# Design review: a minibinder for D-ribose pyranase

Target, D-ribose pyranase from Gammaproteobacteria: MKKSTLLNSELSYLVATLGHTDEITICDAGLPIPDEVTRIDLALTHGVPSFLETVRVILSESQIESVIVAQEFAQVSPVLHEALYRELKAEEQLCGKPIAIQYISHEAFKQRTLQSRAVVRTGECTPYANVIFQAGVVF

Starting binder, 74 residues: QGEMSDEELREYFEEFYEASGIMESFADFLLYNIRQNLDLFEEDEDEYSDEERAYTARFIARLERLAAEALAEQ

This is the structural model for those sequences.
């Protein structure tokens, strides 16, 4: 049995196979996911799993060097955006490495998801609650 | 901060609601989001500065006004 926090088999495989600079997207329940991109659909119902729970679990198993969010995230859903910011700052402190945050338009964000190894869909129903993680190195 | 108008904020919420189709009505979607914002604030209450508390309260009040408008339109 796995002893870590992350139990989901598809996410465990994804995280274990990430190379430096590979990208993954964690998204709200409404983000359109192109057919060309691997979908890992965790959504059970409204808010389950939440965006933040999913972020926390993935951060616990992966080293992230930068993230991309839509500008609209901070404008339309400022409370959840601030919560994400606090999670990223806590991770920086824990790992001793900076995590850069880049803001782009939501339209550009949707185009960027085509480069992701996978898009992880949550049950989050808060508008624009999406983030692209860019994998770092542990060494 | 250059806050967007309440009309612009409503348009963003309407766009997400229409794309997702998750709730029974737009008013229910706004009420759901008000609850989510309150729950987030309560979860991390000790970490908020006075300025952050004031901003969050103001944002939730904006959503409450939008929800009241949406309910009145039904």
């Amino acid at each position: 049995m796995k002893k870590s926090t992350l139990l989901n088999s598809e996410l465990s495989y994804l995280v274990a196979t990430l190379g430096h600079t590979d990208e993954i997207t964690i998204c709200d329940a409404g983000l359109p996911i192109p057919d060309e991109v691997t979908r890992i659909d965790l959504a059970l119902t409204h808010g389950v799993p939440s965006f933040l729970e999913t972020v926390r679990v993935i951060l616990s198993e992966s080293q992230i060097e930068s993230v991309i969010v839509a500008q609209e995230f901070a404008q339309v859903s400022p409370v959840l955006h601030e919560a994400l910011y606090r999670e990223l700052k806590a991770e920086e402190q824990l790992c001793g490495k900076p995590i850069a945050i880049q803001y782009i338009s939501h339209e550009a964000f949707k185009q960027r998801t085509l480069q992701s190894r996978a898009v992880v869909r949550t049950g989050e129903c808060t508008p624009y609650a999406n983030v692209i993680f860019q994998a770092g190195v542990v060494f | 901060q250059g806050e967007m108008s309440d009309e612009e904020l409503r348009e963003y919420f309407e766009e997400f609601y229409e794309a997702s189709g998750i709730m029974e009505s737009f008013a229910d979607f706004l009420l759901y989001n008000i609850r989510q914002n309150l729950d987030l604030f309560e979860e991390d209450e000790d970490e908020y500065s006075d300025e952050e508390r004031a901003y969050t309260a103001r944002f939730i009040a904006r959503l409450e006004r939008l929800a009241a408008e949406a309910l009145a339109e039904q």

The site combined target loops around Asp28–Gly30, His46 and Cys125–Tyr128 with a helical surface carrying Val76, Pro78, Val79 and Leu80. Beside that surface lay the target's charged Arg56, Glu82 and Arg86. The binder's first two helices each reached both the loops and the helical surface, its connecting loop met target His46, and its third helix rested against target Pro78.

All structures and outcomes here were computed, and no affinity was measured.

## 1. D44W

D44W, in the binder's second helix, was expected to make little difference and was not kept. Asp44 had formed a salt bridge with target Arg86, whereas tryptophan lay against target Arg86 and Glu87. The added packing may have offset the lost charge pair.

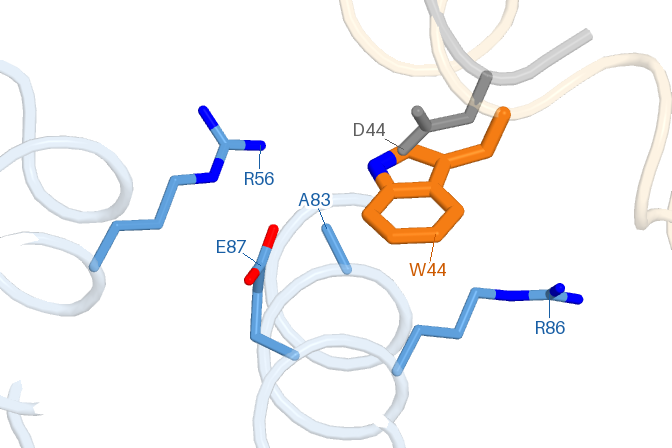
D44W, with the old side chain in gray, the new one in orange, and target Arg56, Ala83, Arg86 and Glu87 in blue. Each close-up shows one of several predicted models, with close polar atoms joined by dashes; the text counts only contacts that most of the models share.

## 2. E15F

By the model, E15F made the design far less likely to bind. Glu15, in the binder's first helix, had only grazed target Tyr128. With phenylalanine the binder could not be placed reliably, so no new contacts could explain the loss.

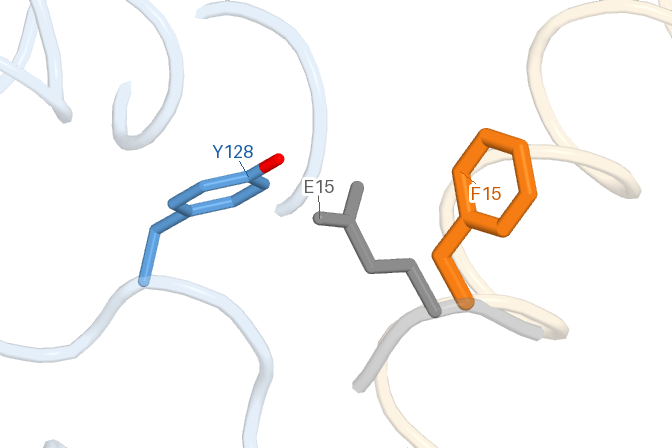
E15F beside target Tyr128.

## 3. M23F

M23F was expected to help, and this variant became the working design. In the binder's connecting loop, Met23 had touched target His46, while phenylalanine also reached target Cys125. A rigid, flat ring probably filled the space between those target loops better than flexible methionine.

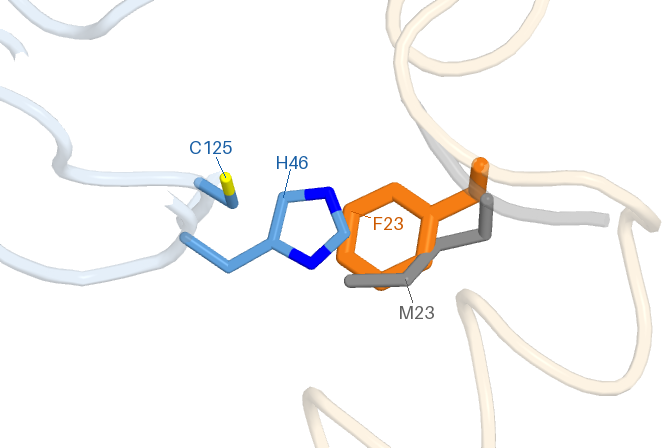
M23F with target His46 and Cys125.

## 4. F23L

F23L was expected to hurt badly, so the binder kept Phe23. Leucine still met target His46 but no longer reached Cys125. Hydrophobic character alone was apparently not enough without the ring's reach.

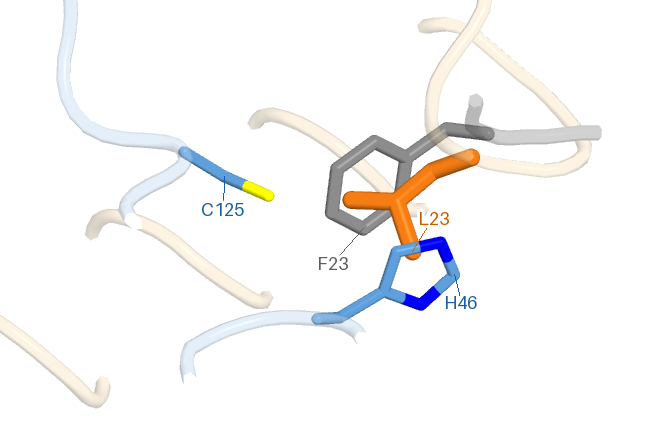
F23L with target His46 and Cys125.

## 5. L40K

Binding was far less likely with L40K, by the model. Leu40, in the binder's second helix, had nestled against target Val79 and Leu80. Lysine kept Val79, exchanged Leu80 for target Leu52, and brought a positive charge near target Arg56. Repulsion and poorer nonpolar packing were plausible causes. Elsewhere, binder Glu15 gained a hydrogen bond to target Tyr128 but approached the like-charged target Glu107.

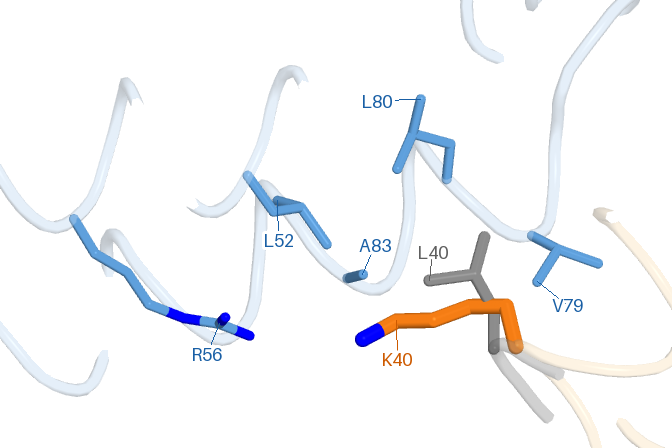
L40K among target Leu52, Arg56, Val79, Leu80 and Ala83.

## 6. E52Q

E52Q was predicted to be neutral and was set aside. Glu52, in the binder's third helix, had paired with target Arg86 while sitting near the negative target Glu82. Glutamine hydrogen-bonded to both, and binder Glu47 gained a backbone hydrogen bond with Arg86. Losing an attraction along with a repulsion may have left the balance even.

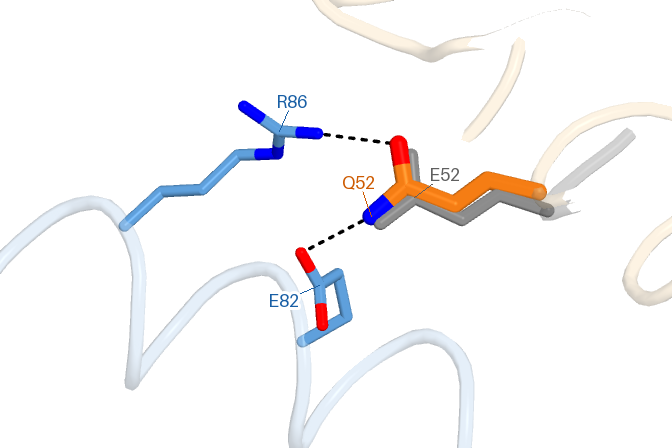
E52Q near target Glu82 and Arg86.

## 7. E47D

The model rated E47D about as likely to bind as the working design, which stayed unchanged. At the end of the binder's second helix, the shorter acid replaced a salt bridge to target Arg86 with a backbone hydrogen bond. That bridge seemed dispensable.

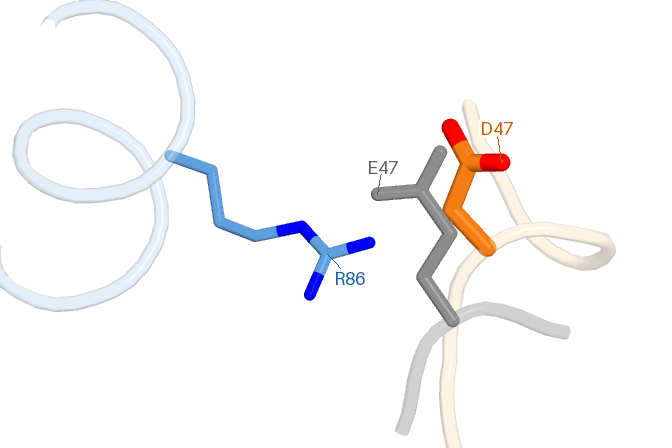
E47D beside target Arg86.

## 8. Y48R

Y48R was expected neither to help nor to hurt, and was not adopted. Tyr48, in the loop before the binder's third helix, had leaned on target Arg86, and arginine put a like charge there instead. Compensation may have come from binder Asp44, which gained packing and a salt bridge with Arg86, and binder Thr56, which reached target Val79.

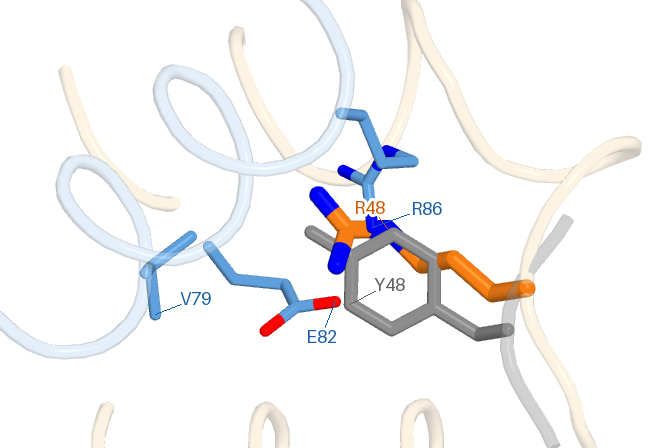
Y48R with target Val79, Glu82 and Arg86.

## 9. D44E

Predicted binding hardly moved with D44E, so the binder retained Asp44. In the working design, aspartate only brushed target Arg86. The longer glutamate formed salt bridges with target Arg56 and Arg86 but also neared target Glu87, whose negative charge may have cancelled the benefit.

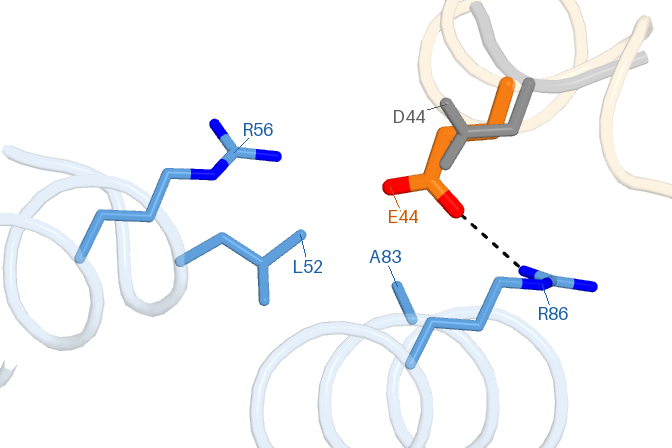
D44E among target Leu52, Arg56, Ala83 and Arg86.

## 10. F16L

F16L left the design far less likely to bind, by the model. From the binder's first helix, Phe16 had fitted against target Asp28, Gly30, Cys125 and Pro127. The leucine variant yielded no dependable bound arrangement, suggesting that the broad ring anchored the binder across these loops.

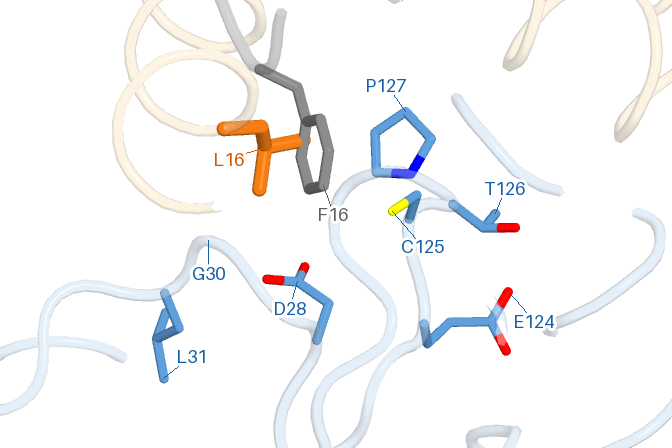
F16L with target Asp28, Gly30, Leu31, Glu124, Cys125, Thr126 and Pro127.

## 11. S20D

S20D, late in the binder's first helix, was expected to hurt severely. Both serine and aspartate only skimmed target Gly30. However, binder Phe16 lost its contacts with target Asp28 and Cys125, and binder Ile22 also lost Cys125. The larger, charged side chain may have unsettled its neighbours' fit.

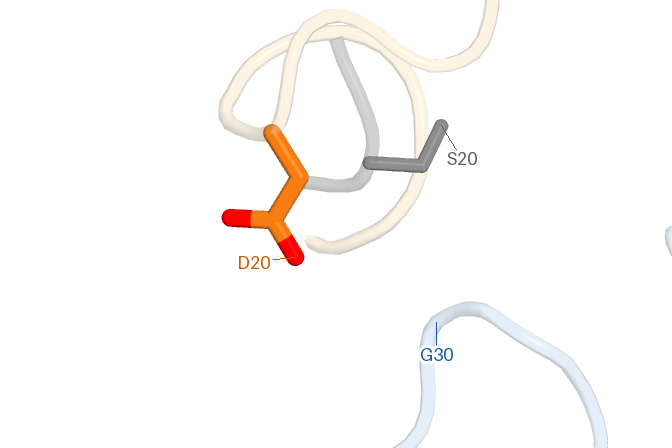
S20D near target Gly30, with the old binder superimposed on the new pose.

## 12. Y55V

Little effect was expected from Y55V, and it was not carried forward. Tyr55, in the binder's third helix, had covered target Pro78, while valine made no lasting contact with the target. Aromatic rings often stack well on proline, but this pairing appeared to add little.

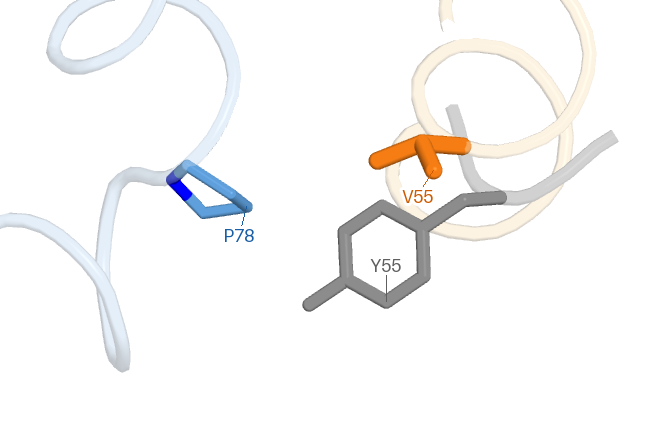
Y55V beside target Pro78.

## 13. A57E

By the model, A57E made binding more likely, and it joined M23F in the working design. Neither alanine nor glutamate at this third-helix position touched the target consistently. Target Arg86 lost its salt bridge with binder Glu52 and gained one, plus packing, with binder Asp44. Those Asp44 contacts had also appeared in variant 8 without a net gain, so the contacts did not clearly explain the improvement.

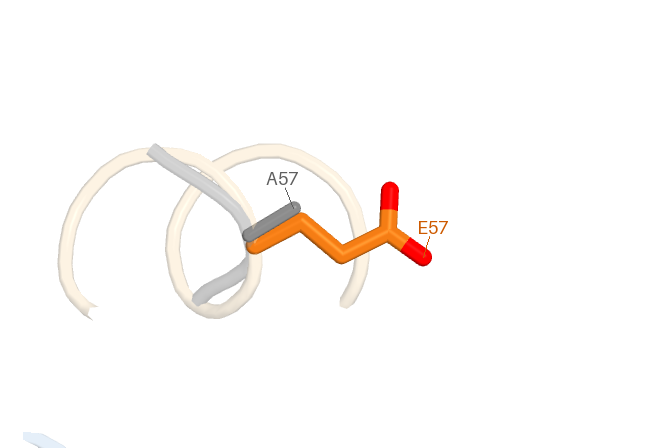
A57E, with no target residue close enough to be drawn.

## 14. F23Y

F23Y was expected to hurt greatly and was dropped. Like phenylalanine, tyrosine met target His46 and Cys125. Binder Tyr32, however, lost its packing against His46 and its hydrogen bond to the backbone of target Gly47. The extra hydroxyl may have crowded this region or been costly to bury.

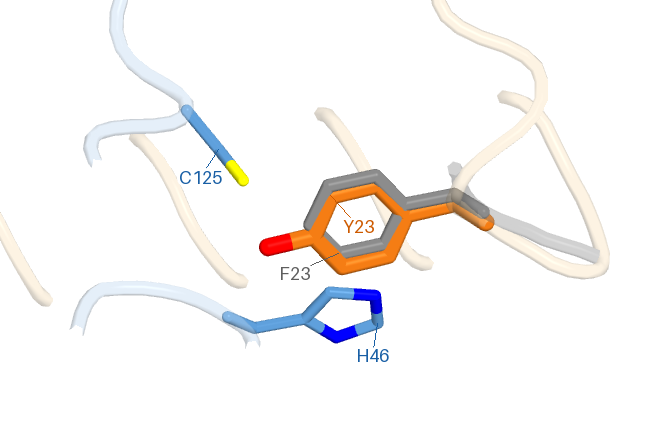
F23Y with target His46 and Cys125.

## 15. E43Q

With E43Q, binding was about equally likely by the model, and the working design stood. Glu43, in the binder's second helix, had made only glancing contact with target Arg56, and glutamine held no steady contact. There was apparently little to lose.

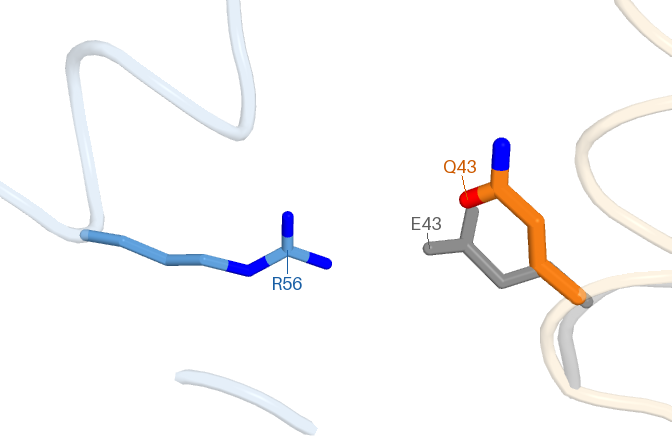
E43Q near target Arg56.

## 16. I22F

I22F was expected to help and entered the working design. In the binder's connecting loop, Ile22 had packed against target Ala29, His46 and Cys125. Phenylalanine lay against target Ala29 and Gly30 and preserved the backbone hydrogen bond with His46. Its flat face may have suited the backbone left accessible by these small residues. Farther away, binder Thr56 reached target Val79, while target Arg86 lost its salt bridge with binder Asp44 and its packing with binder Asp44 and Glu47.

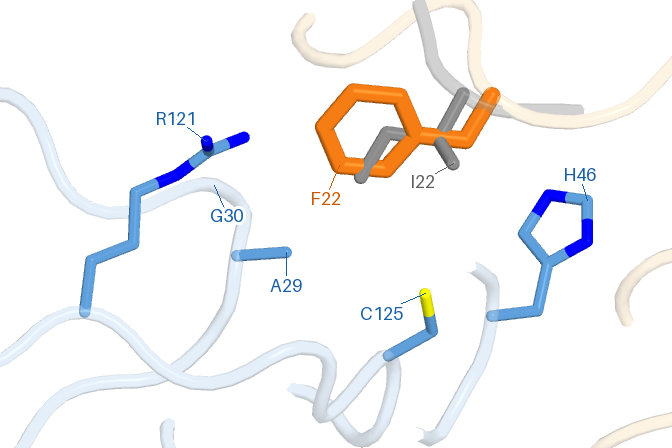
I22F among target Ala29, Gly30, His46, Arg121 and Cys125.

## 17. F22L

F22L was expected to leave binding much the same, so the binder kept Phe22. Leucine retained target Ala29 and the backbone hydrogen bond with target His46 but lost target Gly30, while binder Asp44 regained its salt bridge to target Arg86. The ring therefore seemed unnecessary. Leucine and phenylalanine both branch farther from the backbone than isoleucine, which may have mattered more.

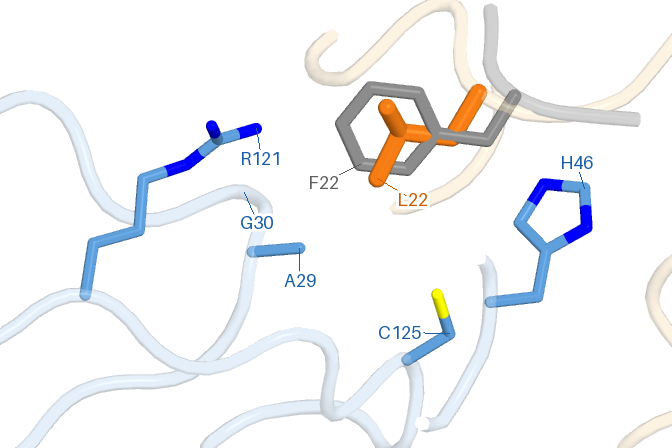
F22L among target Ala29, Gly30, His46, Arg121 and Cys125.

## What this target wants from a binder

The best design carried I22F+M23F+A57E and was, by the model, far more likely to bind than the starting binder. Its interface was predicted with confidence.

Final sequence: QGEMSDEELREYFEEFYEASGFFESFADFLLYNIRQNLDLFEEDEDEYSDEERAYTERFIARLERLAAEALAEQ

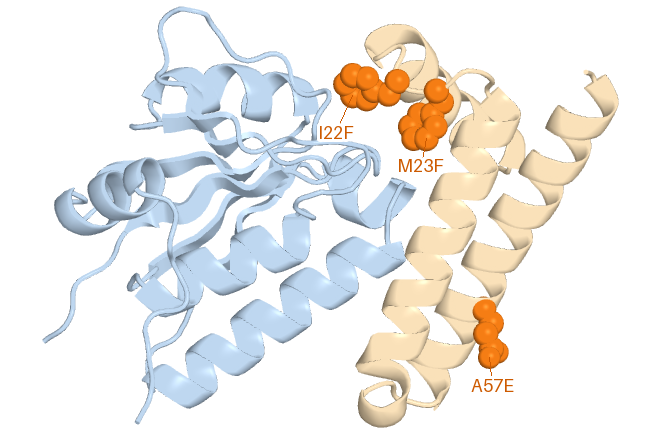
The final complex, with the target in pale blue, the binder in pale orange, and the I22F+M23F+A57E side chains as orange spheres.

The predictions favored closely fitted nonpolar side chains against the target loops around Gly30, His46 and Cys125. Phenylalanine was preferred over leucine at binder position 16, and over methionine, leucine and tyrosine at 23. Binder position 22 accepted phenylalanine or leucine. Against target Val79 and Leu80, binder Leu40 was strongly preferred to lysine. Binder Tyr12, Phe13, Tyr32, Asn33 and Phe59 also lined the interface, although they were never changed.

The model also favored glutamate at binder position 57, for unclear reasons. Changes at binder positions 43, 44, 47, 48 and 52, facing target Arg56 or Arg86, made little predicted difference, as did removing the ring at binder position 55.

The predictions argued against shrinking binder Phe16 or Phe23, adding a hydroxyl at 23, and placing phenylalanine at 15, aspartate at 20 or lysine at 40.